# Side-chain substitutions in a minibinder against a Planctomycetota phosphoesterase

The target was a phosphoesterase from a Planctomycetota bacterium, or possibly one domain of it.

Target sequence: MWIGVISDTAGVLPTPVMSIFDGVDYILHCGNIGDPSLLDELSQIAPITGVLGNGDNSSEYPFERTLFRKWFDVGVYMNYRVGDPMNLARTTKKEIEELDPQVVLFGGNGESFNNRVENRLFLNPGTGGRRRVKNPRTVGLLEIEGHSVRAEIVPLEPEL

Starting binder sequence: MRKYRRQYSDMSPEEIETLYKNVAEDIKLALEKPNELDEKQKKELFQYALEALVELLLYMKEGKLDKKKAKKYKKLKEKLRKKYAEFLRKR

Modelled complex:
């Protein structure tokens, strides 16, 4: 299965996202959404869920601050803020240890992340909307097949 | 509005199909009759039904669902996507 992973849209949905996510089975938003209407656009591609991040009003979204889903034998945990994947915040570390996810999805930090830390895949899709940083805008694609997981960071702008 | 279970990994295909049928009926009632559901709640119903159909199709990828049911759920998913797009356009 394929999952489109997007974060930090902050009220803007770049047009390339719609084609990059074409054919995915799910879309997951890691937080800092900015405008509920962009969820309407994404939801026309695939079912969408996510978590609340910075600046998200809980009354505008049917989301919580954390999410856990299991597909096949793969647990996926979401939290907008995990701190540094190499040095997790205490409460986040406790939740991850209790849930034992194979994948941790997060946002913020102004940059993408796609690495394994202590045998878990940590994925930040990067800034997928309103440009507030110098880094390129990006999204993630997560593939789950049986017990196997892999991810890609996909740039929204052509390489210069 | 009914609260729907969304931990599909703990559900059989039959349980997911029952969930889909219940949500599909709630959508029908929400669109055809006066109700107290707001736009957010109506969008949630569409999302739950679409999720259920996606999860049923994932059982096919594992060989746990016959091809006839897979064709049925693909058709239902496409019809539901069109109905949802129409709902979004009219609000």
């Amino acid at each position: 299965m394929w999952i489109g992973v997007i974060s930090d849209t902050a009220g803007v949905l770049p047009t390339p996202v719609m084609s990059i996510f074409d054919g995915v089975d799910y879309i997951l938003h890691c937080g800092n959404i900015g405008d509920p209407s962009l969820l309407d656009e994404l939801s026309q591609i695939a079912p969408i869920t996510g978590v609340l991040g910075n600046g998200d009003n809980s009354s505008e979204y049917p989301f919580e601050r954390t999410l856990f889903r299991k597909w096949f034998d793969v647990g996926v945990y979401m939290n907008y803020r995990v701190g540094d994947p190499m040095n997790l915040a205490r409460t986040t570390k406790k939740e991850i240890e209790e849930l034992d996810p194979q994948v941790v999805l997060f946002g913020g930090n102004g940059e993408s992340f796609n690495n394994r830390v202590e045998n878990r895949l940590f994925l930040n899709p990067g800034t997928g909307g309103r440009r507030r940083v110098k880094n390129p805008r990006t999204v993630g694609l997560l593939e789950i097949e049986g017990h196997s997981v892999r991810a890609e960071i996909v740039p929204l702008e052509p390489e210069l | 509005m009914r609260k729907y279970r969304r931990q599909y990994s703990d559900m059989s295909p039959e349980e997911i199909e029952t969930l889909y049928k219940n949500v599909a009926e709630d959508i029908k009632l929400a669109l055809e009759k006066p109700n107290e559901l707001d736009e957010k709640q109506k969008k949630e119903l569409f999302q739950y039904a679409l999720e259920a159909l996606v999860e049923l199709l994932l059982y096919m990828k594992e060989g746990k669902l016959d091809k006839k049911k897979a064709k049925k759920y693909k058709k239902l998913k496409e019809k539901l996507r069109k109905k949802y797009a129409e709902f979004l356009r009219k609000r």

All structures and binding effects described here were computed, and only experiments could confirm them.

## Gln47 to Asn

The first mutant changed Gln47 to Asn in the binder's second helix, where the glutamine hydrogen-bonded to the backbone of target Ile48. It was predicted to bind better and became the working design.

Asn47 kept that bond and also rested against target Pro47, as did binder Leu50. Binder Tyr84 lost its hydrogen bond to target Ser43, and binder Leu88 its contact with target Gln44. The shorter amide probably let the helix sit closer to the proline while still reaching the backbone.

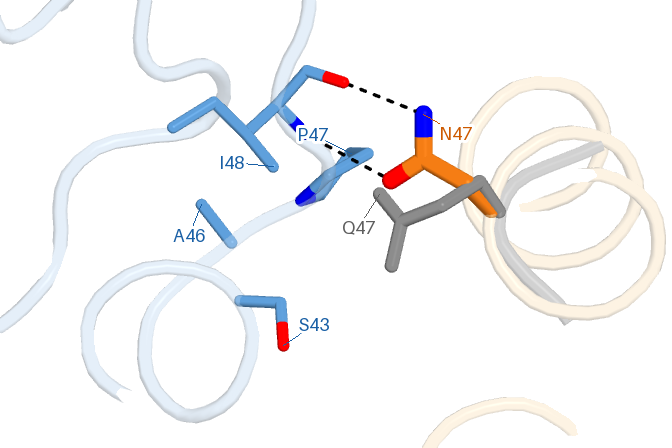
Gln47 to Asn beside target Ser43, Ala46, Pro47 and Ile48, with the old side chain gray, the new one orange and the target's residues blue. Here and below, any dashes link polar atoms that lie close in one sampled model; the description keeps to bonds found in a majority of the models.

## Glu44 to Val and Leu50 to Ile

In the second helix, Glu44, which lay against target Pro62, became Val, and Leu50, against target Pro47, became Ile. Predicted binding was essentially unchanged, and neither substitution was kept.

Both new residues retained their proline contacts, suggesting that nonpolar carbon was enough at these sites. Binder Tyr84 regained its bond to target Ser43, while binder Arg6 and Gln7 lost their hydrogen bonds to the target strand spanning Phe68 to Lys70.

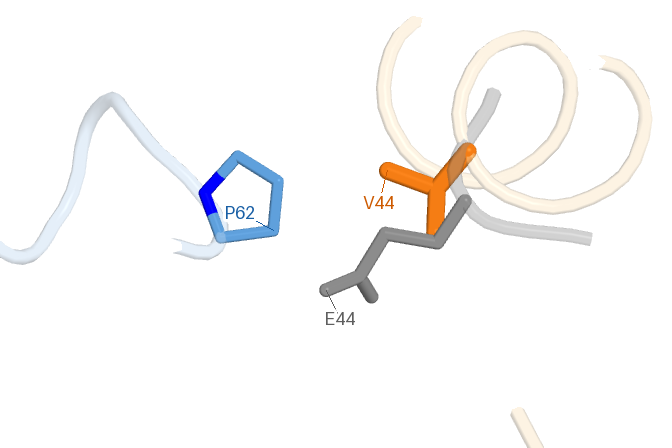
Glu44 to Val beside target Pro62.

## Glu62 to Gln and Arg81 to Lys

This mutant combined Glu62 to Gln in the second helix with Arg81 to Lys in the third. The glutamate leaned on target Phe72, and the arginine only grazed target Gln44. Together the substitutions were predicted to strengthen binding, and both entered the working design.

Gln62 stayed against Phe72, Lys81 hydrogen-bonded to the backbone of target Ile45, and binder Lys40 gained a bond to the backbone of target Tyr61. A neutral amide may suit an aromatic neighbor, and lysine may reach a backbone carbonyl more easily, but neither change was tested alone.

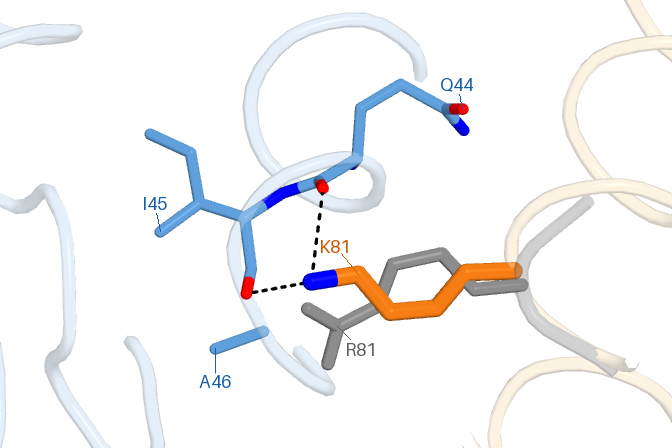
Arg81 to Lys beside target Gln44, Ile45 and Ala46.

## Leu50 to Phe, Glu55 to Gln and Ala85 to Leu

Here Leu50 became Phe, Glu55 became Gln and Ala85 became Leu. Leu50 touched target Pro47, Glu55 hydrogen-bonded to target Tyr26 and Trp71, and Ala85, in the third helix, brushed target Gln44. The mutant was predicted to bind far worse and was discarded.

It could not be placed reliably on the target. The larger side chains may have crowded the interface, or the amide may have been a poorer hydrogen-bond acceptor than the carboxylate; these possibilities could not be separated.

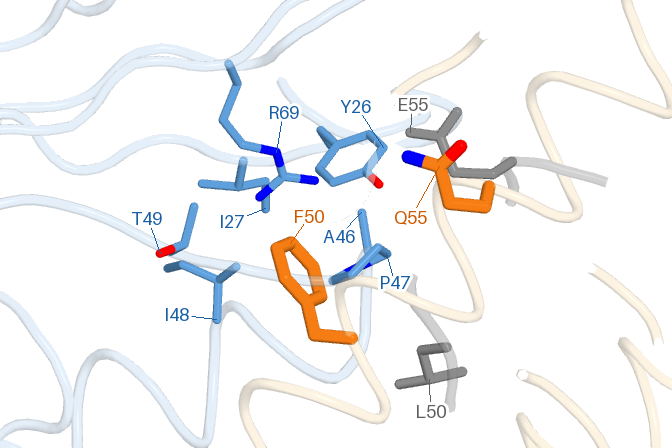
Leu50 to Phe and Glu55 to Gln, laid onto the earlier design's pose, near target residues including Tyr26, Pro47 and Arg69.

## Pro13 to Ala

Pro13, in the binder's first helix and without a lasting target contact, was changed to Ala. The substitution made no appreciable difference to predicted binding and was not retained.

Alanine was similarly detached from the target, which probably explains the tolerance, although binder Lys40 lost its bond to target Tyr61.

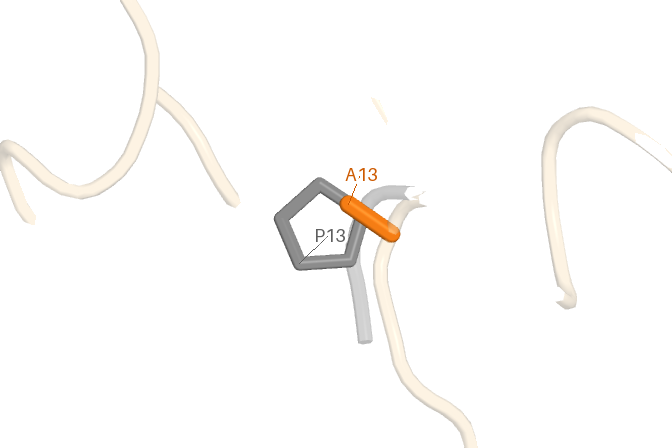
Pro13 to Ala, with no target residue close enough to be drawn.

## Leu50 to Thr

Binder Leu50, resting on target Pro47, was next replaced with Thr. This single substitution was predicted to weaken binding severely, so leucine stayed.

No dependable bound arrangement emerged. Threonine and the tolerated isoleucine both branch close to the backbone, so branching was an unlikely cause. More plausibly, a small, polar side chain could not cover the proline ring as a larger aliphatic one did.

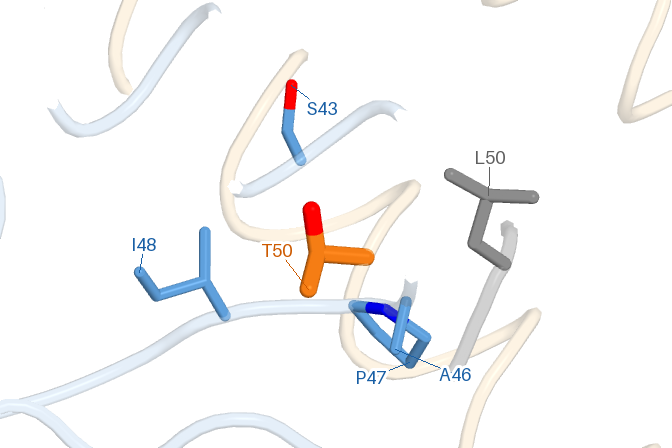
Leu50 to Thr, laid onto the earlier design's pose, beside target Ser43, Ala46, Pro47 and Ile48.

## Arg6 to Thr and Tyr84 to Leu

Arg6, in the binder's N-terminal loop, became Thr, and Tyr84, in the third helix, became Leu. The arginine made a backbone hydrogen bond with target Arg69 while bringing two positive charges close together, and the tyrosine lay against target Ser43. The pair was predicted to bind much worse and was set aside.

The binder adopted a different pose, in which neither new residue held a steady contact. This mutant alone could not show which substitution was responsible.

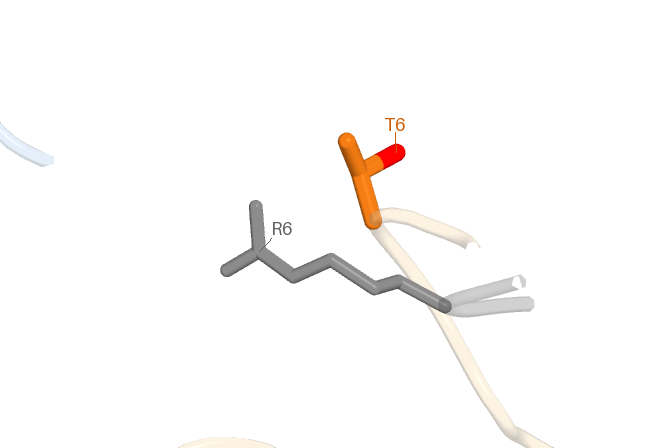
Arg6 to Thr, with the old binder laid onto the new pose and no target residue close enough to be drawn.

## Arg6 to Gln

Binder Arg6, with its backbone bond and like charge at target Arg69, was then changed alone to Gln. The mutant was predicted to bind about as well as the working design, which it did not replace.

Gln6 made only glancing contact with Arg69, and binder Leu58 slipped off target Phe72. Relief of charge repulsion may have been offset by the loss of the backbone bond.

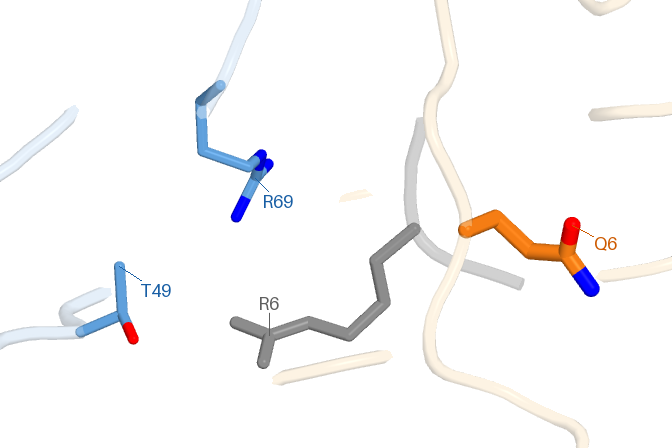
Arg6 to Gln beside target Thr49 and Arg69.

## Glu55 to Lys, Ala85 to Ser and Leu88 to Phe

The substitutions here were Glu55 to Lys, Ala85 to Ser and Leu88 to Phe. On the target, Glu55 bonded to Tyr26 and Trp71, Ala85 skimmed Gln44, and Leu88, in the third helix, touched Asp40. A large weakening of binding was predicted, and none was carried forward.

The pose changed, leaving all three new residues without stable contacts. Lysine cannot accept a hydrogen bond from tryptophan as glutamate can, making position 55 a plausible cause, though the other substitutions may have contributed.

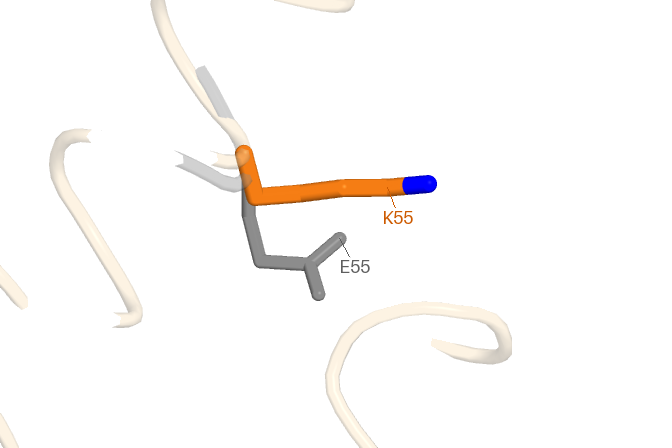
Glu55 to Lys, with the old binder laid onto the new pose and no target residue close enough to be drawn.

## Leu88 to His

Binder Leu88, which lay against target Asp40, was replaced with His. The mutant was predicted to bind worse, and leucine was retained.

Histidine still touched Asp40 but gained no hydrogen bond or salt bridge. Farther away, binder Arg6 lost its backbone bond to target Arg69, and binder Leu58 left target Phe72. The rigid ring may have shifted the binder slightly, but the local contacts did not explain the decline.

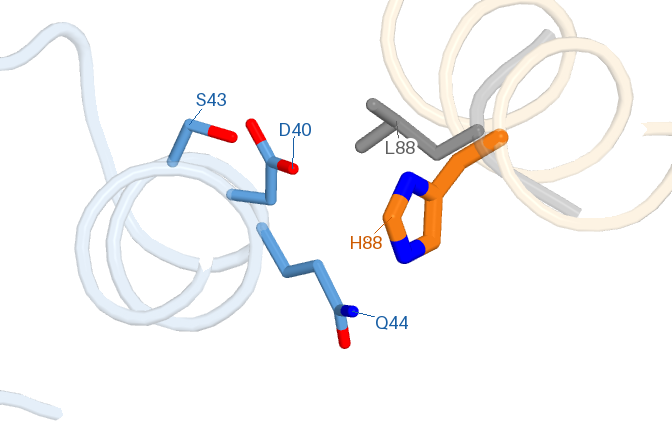
Leu88 to His beside target Asp40, Ser43 and Gln44.

## Ser9 to Ala, Glu51 to Leu and Lys81 to Leu

This mutant changed Ser9 to Ala, Glu51 to Leu and Lys81 to Leu. Ser9, in the N-terminal loop, touched target Lys70. Glu51, in the second helix, lay against target Tyr26 and Pro47 and formed a salt bridge with target Arg69, while Lys81 bonded to the backbone of target Ile45. The combination was predicted to weaken binding greatly and was dropped.

Its position on the target was too uncertain to assign contacts. Leucine can supply neither the salt bridge nor the side-chain hydrogen bond, so either loss could have mattered.

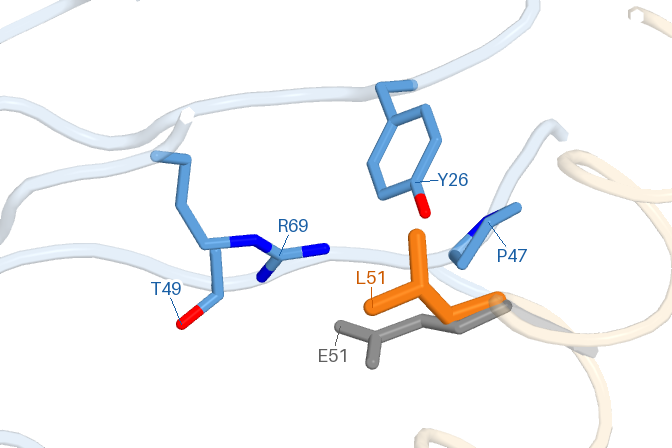
Glu51 to Leu, laid onto the earlier design's pose, beside target Tyr26, Pro47, Thr49 and Arg69.

## Gln7 to Phe and Lys61 to Tyr

Gln7, a loop residue hydrogen-bonded to the backbone of target Phe68, became Phe. Lys61, a second-helix residue salt-bridged to target Asp25, became Tyr. With both substitutions the binder was predicted to bind far worse, leaving the working design as it was.

No credible pose was obtained. The rings may have been too bulky or may have displaced useful polar interactions, and their individual effects remained unknown.

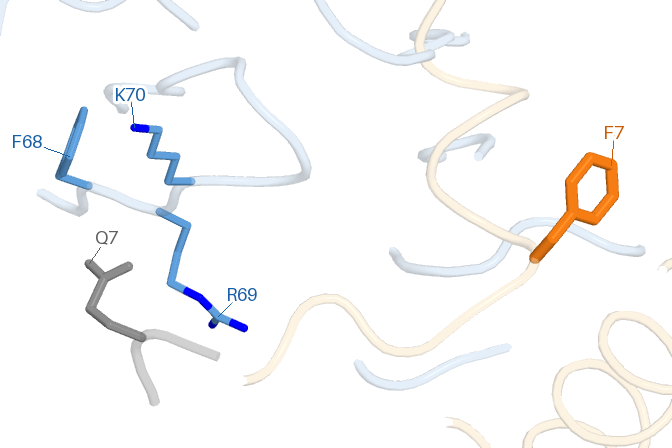
Gln7 to Phe, laid onto the earlier design's pose, beside target Phe68, Arg69 and Lys70.

## Ser9 to Asp and Gln62 to Met

Binder Ser9, next to target Lys70, was changed to Asp, and binder Gln62, next to target Phe72, to Met. These substitutions were predicted to weaken binding and were not adopted.

Both residues kept their neighbors, but Asp9 formed no salt bridge with the lysine. Binder Lys40 lost its bond to target Tyr61, and binder Leu58 its contact with Phe72. Seemingly complementary chemistry thus added no new interaction, although the cause of the decline was unclear.

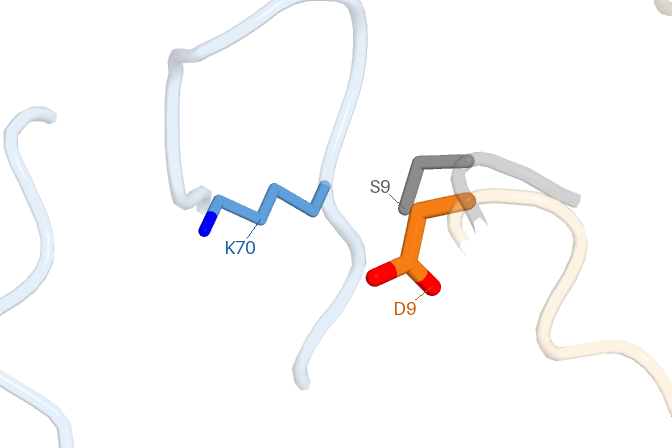
Ser9 to Asp beside target Lys70.

## Arg6 to Thr, Pro13 to Ala and Leu19 to Gln

Arg6 to Thr was combined with Pro13 to Ala and Leu19 to Gln. Arg6 had its backbone bond and like charge at target Arg69, whereas the other two, in the first helix, had no persistent target contact. This mutant was predicted to bind better and became the working design.

Thr6 preserved the backbone bond and nestled against Arg69, which binder Gln7 now also touched. Ala13 and Gln19 stayed off the interface, and binder Leu58 lost target Phe72. Unlike glutamine at position 6, threonine removed the charge without sacrificing the bond. That may explain the gain, but the first-helix substitutions could have helped indirectly.

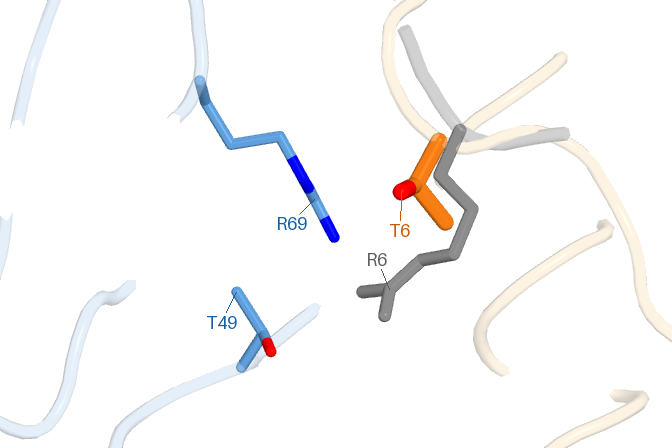
Arg6 to Thr beside target Thr49 and Arg69.

## Tyr84 to Leu

Binder Tyr84, lying against target Ser43, was changed to Leu on its own. The mutant was predicted to bind much worse, so tyrosine remained.

The binder moved to another pose, and Leu84 found no steady partner. Tyrosine's broad ring and longer reach probably helped seat the third helix. The result also suggested that this substitution accounted for the earlier decline when it was paired with Arg6 to Thr.

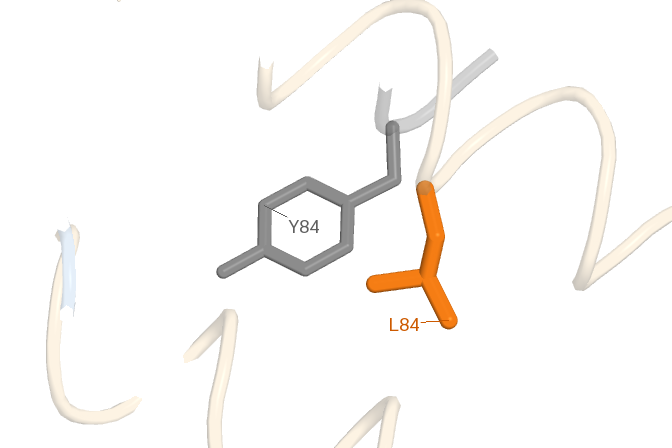
Tyr84 to Leu, with the old binder laid onto the new pose and no target residue close enough to be drawn.

## The resulting design and the target's preferences

The best design carried Arg6 to Thr, Pro13 to Ala, Leu19 to Gln, Gln47 to Asn, Glu62 to Gln and Arg81 to Lys. It was predicted to bind far better than the starting binder, with a confidently modelled interface.

Final binder sequence: MRKYRTQYSDMSAEEIETQYKNVAEDIKLALEKPNELDEKQKKELFNYALEALVELLLYMKQGKLDKKKAKKYKKLKEKLKKKYAEFLRKR

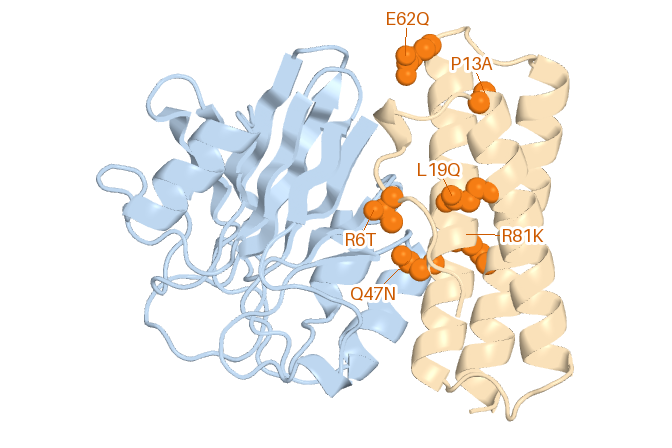
The final complex, with the target pale blue, the binder pale orange and the side chains that differ from the start shown as orange spheres.

The predictions favored a second helix centered on target Pro47 and Tyr26, with a short amide at binder position 47 bonding to the target's Ile48 backbone and leucine or isoleucine at 50. Binder Val54 added nonpolar contact, while Glu51 paired with target Arg69 and Glu55 with target Tyr26 and Trp71. Both glutamates appeared worth keeping, although neither was changed alone.

In the third helix, the predictions favored tyrosine at 84 against target Ser43 and leucine at 88 against target Asp40, which also formed salt bridges with binder Lys43 and Arg91. Lys81, Gln62 and an uncharged Thr6 each arrived in improved combinations, and Thr6 and Gln7 held the loop against the target's Phe68 to Lys70 strand.

The clearest substitutions to avoid, on these predictions, were threonine at binder position 50, leucine at 84 and, less severely, histidine at 88. Combinations that replaced the central glutamates or put aromatic rings at 7 and 61 also fared very poorly.